User: The target is a Rieske (2Fe-2S) protein: MGQWIEACGTDEISEGAMRSITLEGKEILLARASDRFYAAENRCPHMGARLSEGALAGTVVTCPRHGSRFALTDGKVIEWAKLPPIISKVSKMIRRPRGLLTFPVKVENGRISVEI
The starting antibody Fv, with each chain numbered sequentially, is: VH: DVQLQESGPSLVKPSQTLSLTCSVTGDPSGLEYLSWIRKFPGNRLEYMGYVTLEGLALYNPSLKSRISITRDTSKNQYYLDLNSVTTEDTATYYCANSLLEYWGQGTLVTVSA VL: DIVLTQSPATLSVTPGNSVSLSCRASQSVSHYLHWYQQKSHESPRLLIKYTLIRESGIPSRFRGRGRGTRFRLSINSVETEDFGMYFCQQSYSDISTFGGGTKLEIK

Structure prediction before any mutation:
Amino acid sequence: MGQWIEACGTDEISEGAMRSITLEGKEILLARASDRFYAAENRCPHMGARLSEGALAGTVVTCPRHGSRFALTDGKVIEWAKLPPIISKVSKMIRRPRGLLTFPVKVENGRISVEI
Amino acid sequence: DVQLQESGPSLVKPSQTLSLTCSVTGDPSGLEYLSWIRKFPGNRLEYMGYVTLEGLALYNPSLKSRISITRDTSKNQYYLDLNSVTTEDTATYYCANSLLEYWGQGTLVTVSA
Amino acid sequence: DIVLTQSPATLSVTPGNSVSLSCRASQSVSHYLHWYQQKSHESPRLLIKYTLIRESGIPSRFRGRGRGTRFRLSINSVETEDFGMYFCQQSYSDISTFGGGTKLEIK
Repeated sequence: MGQWIEACGTDEISEGAMRSITLEGKEILLARASDRFYAAENRCPHMGARLSEGALAGTVVTCPRHGSRFALTDGKVIEWAKLPPIISKVSKMIRRPRGLLTFPVKVENGRISVEI
Repeated sequence: DVQLQESGPSLVKPSQTLSLTCSVTGDPSGLEYLSWIRKFPGNRLEYMGYVTLEGLALYNPSLKSRISITRDTSKNQYYLDLNSVTTEDTATYYCANSLLEYWGQGTLVTVSA
Repeated sequence: DIVLTQSPATLSVTPGNSVSLSCRASQSVSHYLHWYQQKSHESPRLLIKYTLIRESGIPSRFRGRGRGTRFRLSINSVETEDFGMYFCQQSYSDISTFGGGTKLEIK
């Protein structure tokens, strides 16, 4: 059973914008797109880059490190990082695609809450 | 994060080998492989190839028979060797990190008799 | 080889006006398209990575857009320090390639 934790006000996130916020020690990405708010883990599943430093296009976030793309609606991988094909000895960069962990969001009285 | 600096001769004679060094300092955590790029007179850029931290290299096919990119792990240095140069190899040579975020200052190499 | 064709080759603009630079790829590079600025006697400077992401320290007047084969770099309200060469670069293929560049100069 998760717990609802207040994150911030709706006016703190502009349409098309993202921000990072720490809730109960967990680094959370908050995003606003088309009247809706989304929450996900802020660390890219590939190698842990901060997604809040990337770009948001619609509900798709692009990681700033290697360009992985994820849907914030359900966390599914849209595109996994494309690495040079000869880097067999850099195995720490080669990882199985993994979706982005997302969290339920609600808005009450102009305040955004996230279920952790 | 990382600092990169090219060094080597500024003048090389035709048919000789052009040898350059890239010295890397600072935080290496963002350096997954090291690239060499050159800029010809007239502002044309060419990606020459790269070498991984493990020493594996991939070269631009246009240079494949003439180019070697290597590294010395003990010195944190990376090397470019380009064999059998002609005046058409006159260019400014750069090293850069994996994502071409950090570039050296560049070194002009003139190939002339 | 993925060929990147930049246009125009030269773009003359009065400071304060906005411009848009084009980069066309001969085949899809997905979102693996990056933009660089190079001023005289300087190394290239990364402006935009992965089509949309401004590098740290790059002013918000620089914006990228596009996908696949057609990309643009917009510079809103050009400032005097913006004059110089602009290059696109794709990192989709095993060996990266660059566009031929656009020279942005004062009108």

Reply: All structures and outcomes here come from a predictive model, and none has been measured.

User: Light Ile53, in CDR-L2, rests against target Gly54, Ala55, Thr62 and Pro64. What does I53L do?

Reply: Predicted affinity falls sharply, and the model cannot place the antibody reliably. Leucine is just as hydrophobic but branches farther from the backbone, so this patch probably selects for shape.

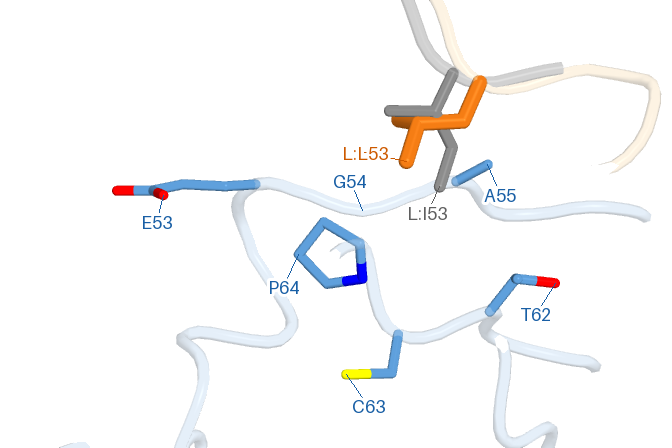
Light I53L near target Gly54, Ala55, Thr62 and Pro64, with the old side chain gray, the new one orange and the target blue. Dashes in these pictures mark polar contacts in a single prediction; the discussion ignores those that don't recur across predictions.

User: What if light I53L is paired with light L52M? Leu52 touches target Ala55.

Reply: Predicted binding is reduced relative to the parent sequence. Met52 still meets target Ala55, but Leu53 retains only Gly54 and Pro64, which again suggests a poorer fit. The contacts don't explain why the pair suffers less than I53L alone.

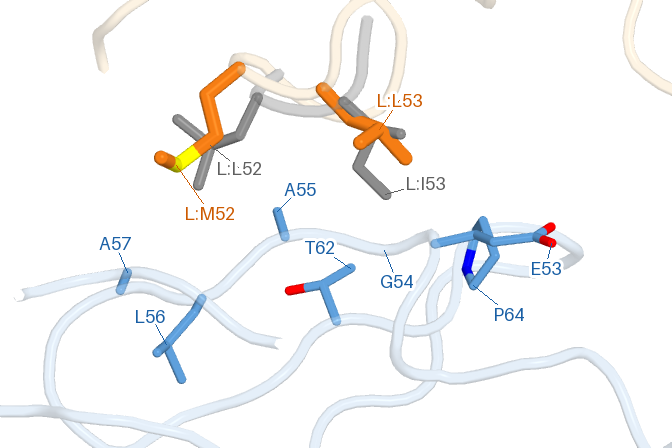
Light L52M and I53L near target Gly54, Ala55, Thr62 and Pro64.

User: And light L52M alone, at that Ala55 contact?

Reply: Predicted binding is essentially unchanged. Methionine covers the same target residue, which points to I53L as the cause of the previous loss. The starting design remains the parent sequence.

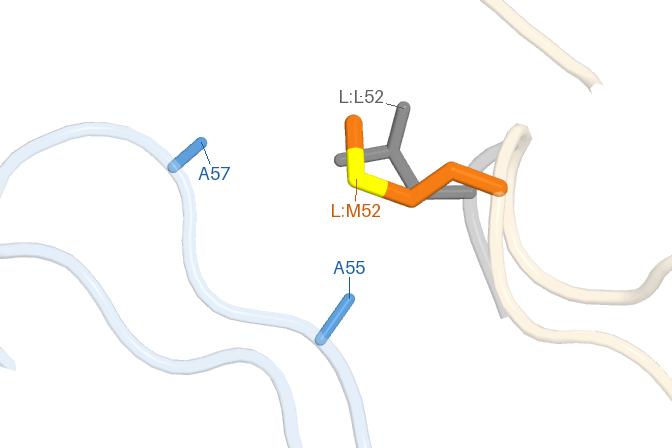
Light L52M beside target Ala55 and Ala57.

User: Heavy Glu54, in CDR-H2, only grazes target Val90. How does E54D fare?

Reply: Predicted affinity rises, and this becomes the parent sequence. Asp54 lies against target Ser88 and hydrogen-bonds to it, while heavy Tyr50 gains a bond to the target's Ile86 backbone. The charge is the same, so the shorter side chain probably positions the carboxylate better.

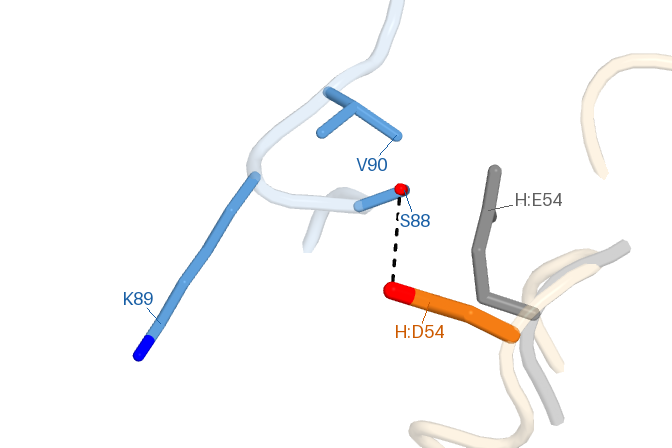
Heavy E54D near target Ser88, Lys89 and Val90.

User: Nearby, heavy Thr52 leans on target Ile87. What happens with T52D?

Reply: Predicted binding is improved, so T52D is carried forward too. Asp52 keeps the Ile87 contact and hydrogen-bonds to the target's Ser88 backbone. Heavy Leu56 shifts from target Ile86 to Ile87 and Ser88, and heavy Tyr33 reaches target Met93. A carboxylate is a good acceptor for a backbone NH, and it may anchor the two loops together.

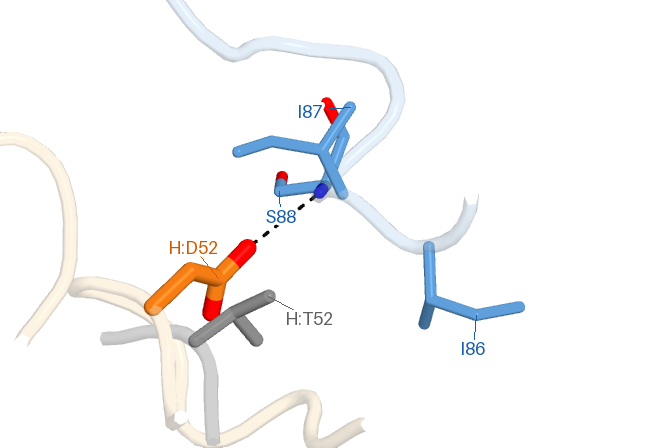
Heavy T52D beside target Ile86, Ile87 and Ser88.

User: Heavy Leu99, in CDR-H3, sits against target Arg65. What about L99R?

Reply: The design is far less likely to bind, by the model, and no dependable binding mode emerges. Putting a positive charge beside the target's arginine plausibly turns a nonpolar contact into repulsion. Leu99 stays.

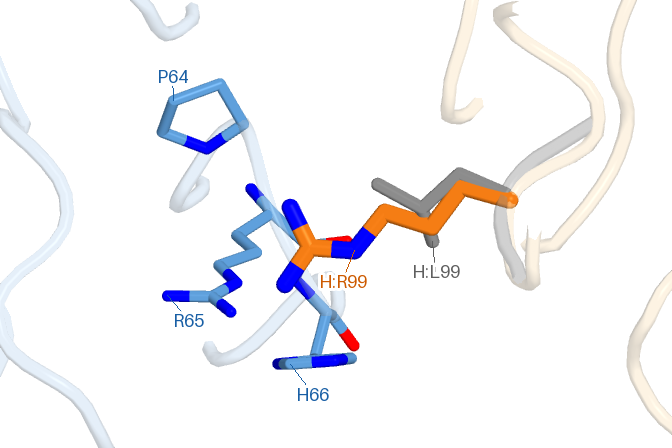
Heavy L99R, laid onto the earlier design's pose, near target Pro64, Arg65 and His66.

User: Heavy Ser29 and Ala57 only brush target Arg65 and Ile86, respectively. What do S29F and A57S do together?

Reply: Predicted affinity holds about level, and neither is kept. Phe29 bonds to target Arg65 through its backbone, which needs no aromatic ring, and Ser57 remains peripheral. Elsewhere, heavy Glu32 gains packing on target His66, while light Ser30 and His31 lose hydrogen bonds to target Glu79. Gains and losses may cancel.

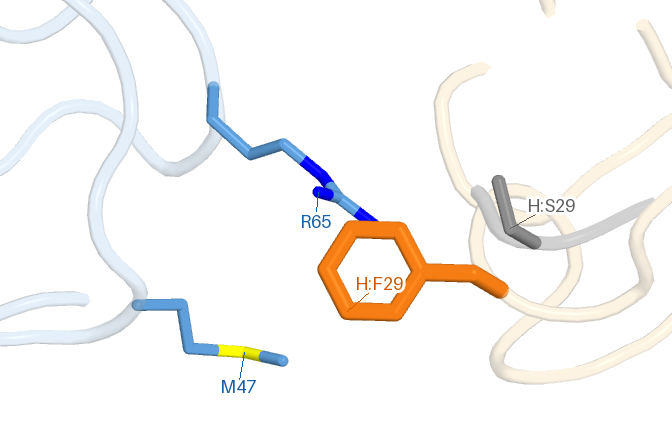
Heavy S29F near target Met47 and Arg65.

User: Light Tyr32, in CDR-L1, hydrogen-bonds to target Glu79 and lies against Glu79 and Lys82. The backbone of light Tyr92 bonds to that lysine. What follows from Y32K with Y92K?

Reply: Predicted affinity decreases steeply, leaving no reliable complex to inspect. Two rings are lost and two positive charges arrive near target Lys82. Either effect could hurt, and the blame can't be assigned to one replacement. Both are dropped.

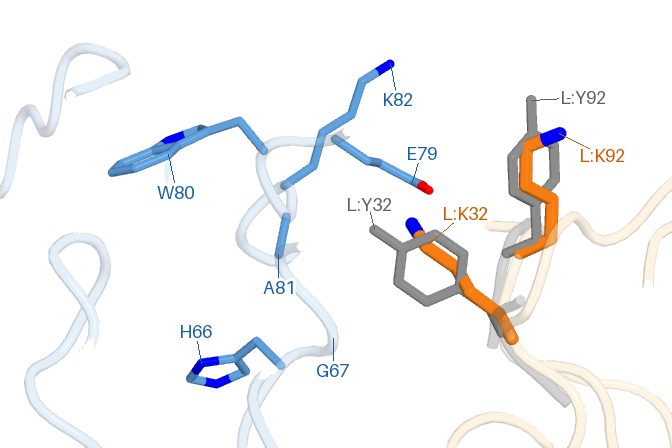
Light Y32K and Y92K near target Glu79, Trp80 and Lys82.

User: Heavy Glu32, in CDR-H1, forms a salt bridge with target Arg65, hydrogen-bonds to His66 and touches Met93. What does E32G do?

Reply: Predicted binding is greatly reduced, and the antibody's placement becomes uncertain. Glycine can make none of those side-chain contacts and may also loosen the loop. The glutamate looks like an anchor, and it stays.

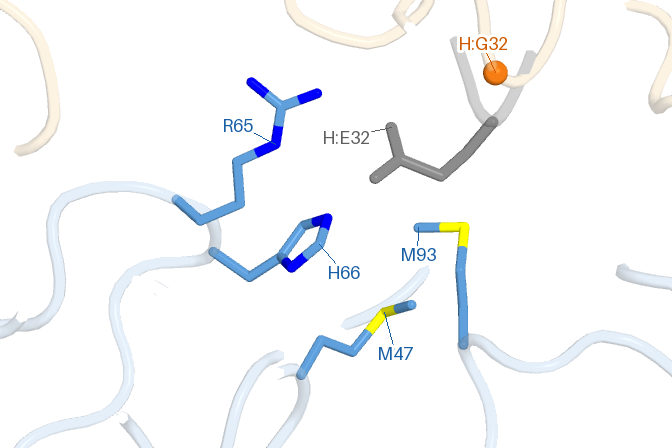
Heavy E32G near target Arg65, His66 and Met93.

User: What about heavy G30A with light Y32R? Gly30 skims target Arg65, and Tyr32 still contacts target Glu79 and Lys82.

Reply: Predicted affinity increases, and both enter the parent sequence. Light Arg32 forms a salt bridge with target Glu79 and hydrogen-bonds to the backbones of His66 and Trp80. Light Asp94 also gains a salt bridge to target Lys82, whereas heavy Ala30 makes no lasting contact.

Arginine can donate several hydrogen bonds across its flat tip, which may suit this site better than lysine's single amino group. However, neither Y32R nor Y32K appears alone, so that is an inference and the gain belongs to the pair.

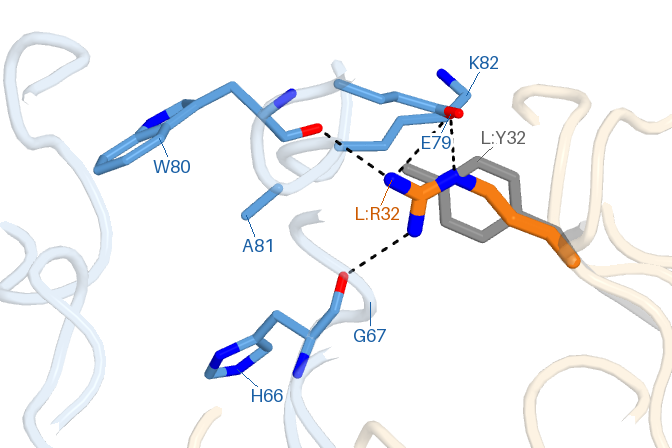
Light Y32R near target His66, Glu79, Trp80 and Lys82.

User: Heavy Ala57 has only a glancing contact with target Ile86. How does A57M compare?

Reply: Predicted binding stays much the same. Methionine hardly reaches Ile86 either, so this position probably faces away from the interface. Ala57 is retained.

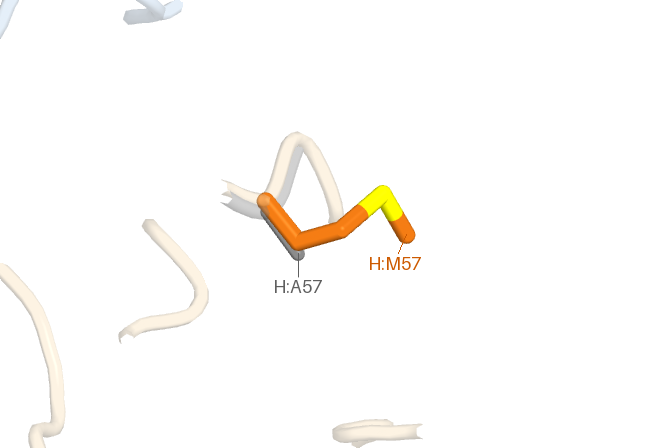
Heavy A57M, with no target residue close enough to be drawn.

User: Heavy Tyr50 covers target Pro84 and Ile86 and bonds to the Ile86 backbone. Light Lys49, a framework residue, touches target Pro64 and bonds to its backbone. What happens with heavy Y50N and light K49M?

Reply: By the model, this design is much less likely to bind, and the parent sequence stands. Asn50 and Met49 scarcely reach their respective prolines, and both hydrogen bonds disappear. Asparagine probably lacks the ring's reach and surface, and methionine has no side-chain donor, but their separate costs are unknown.

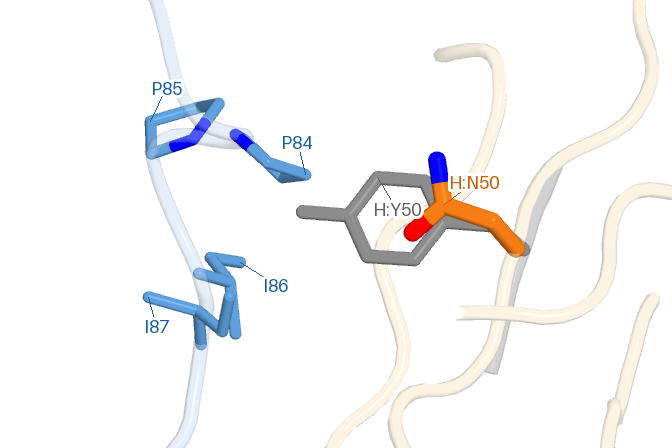
Heavy Y50N near target Pro84, Pro85, Ile86 and Ile87.

User: Light Tyr50, in CDR-L2, spans target Pro64, Arg65, His66 and Gly67 and bonds to the Arg65 backbone. What does light Y50N do?

Reply: Predicted affinity falls, so the tyrosine stays. Asn50 makes only faint contacts along this loop, and the hydrogen bond is gone, as is the one from heavy Ser29 to target Arg65. A small amide apparently cannot stand in for the broad ring.

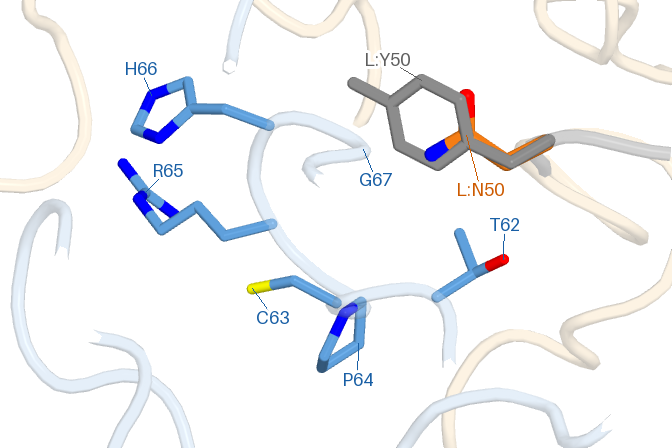
Light Y50N beside the target stretch from Thr62 to Gly67.

User: Light Leu52 still touches target Ala55. What about L52E?

Reply: There is no clear change in predicted binding, and the replacement is not adopted. Glu52 keeps the Ala55 contact, although light His31 loses its hydrogen bond to target Glu79. Since leucine, methionine and glutamate all serve, this is probably an exposed edge.

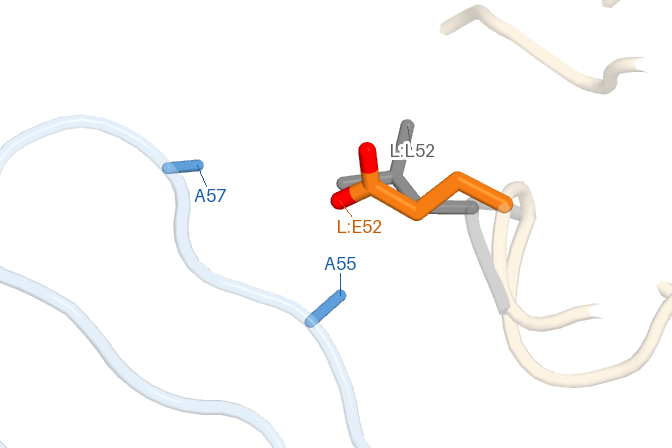
Light L52E beside target Ala55 and Ala57.

User: Heavy Tyr33, in CDR-H1, rests on target Pro84 and Met93. What does Y33F do?

Reply: Predicted affinity is about the same, so Tyr33 remains. Phe33 keeps the Pro84 contact and loses Met93, suggesting that the hydroxyl contributes little.

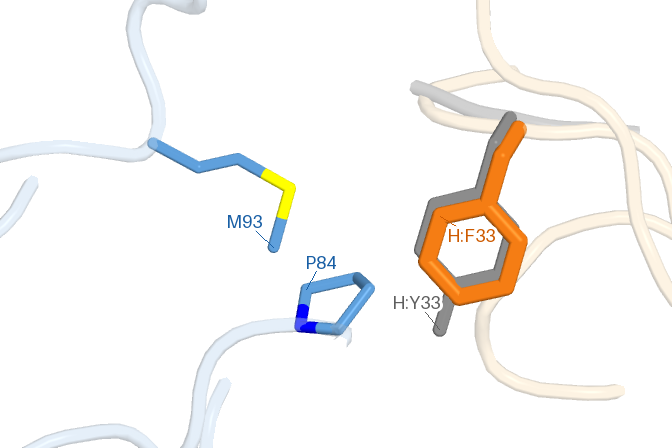
Heavy Y33F near target Pro84 and Met93.

User: Which design is best overall?

Reply: The one carrying heavy G30A, T52D and E54D with light Y32R. Its predicted binding is greatly improved over the start, and its interface is modelled with confidence.

Its sequence is: VH: DVQLQESGPSLVKPSQTLSLTCSVTGDPSALEYLSWIRKFPGNRLEYMGYVDLDGLALYNPSLKSRISITRDTSKNQYYLDLNSVTTEDTATYYCANSLLEYWGQGTLVTVSA VL: DIVLTQSPATLSVTPGNSVSLSCRASQSVSHRLHWYQQKSHESPRLLIKYTLIRESGIPSRFRGRGRGTRFRLSINSVETEDFGMYFCQQSYSDISTFGGGTKLEIK

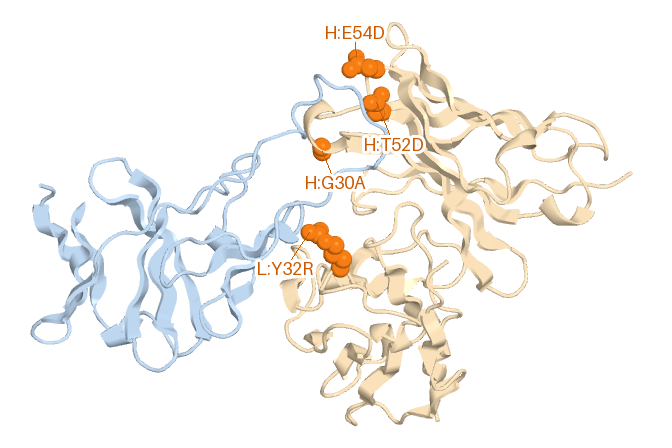
The whole final complex, with the target pale blue, the antibody pale orange and side chains that differ from the start as orange spheres.

User: What does this target want from a binder?

Reply: Around target Pro64 to Gly67, the predictions favor an acid at heavy 32, an uncharged side chain such as leucine at heavy 99, tyrosine at light 50 and isoleucine at light 53. Along target Pro84 to Ser88, they favor short acids at heavy 52 and 54, with either tyrosine or phenylalanine at heavy 33.

Evidence from paired replacements also supports arginine at light 32, facing target Glu79, and keeping heavy Tyr50 and light Lys49. Light 52 and heavy 57 appear tolerant but offer no gain.

The model argues against a positive charge at heavy 99, lysines at both light 32 and 92, removing the heavy Glu32 side chain or shrinking light Tyr50. Even leucine for isoleucine at light 53 is predicted to weaken binding.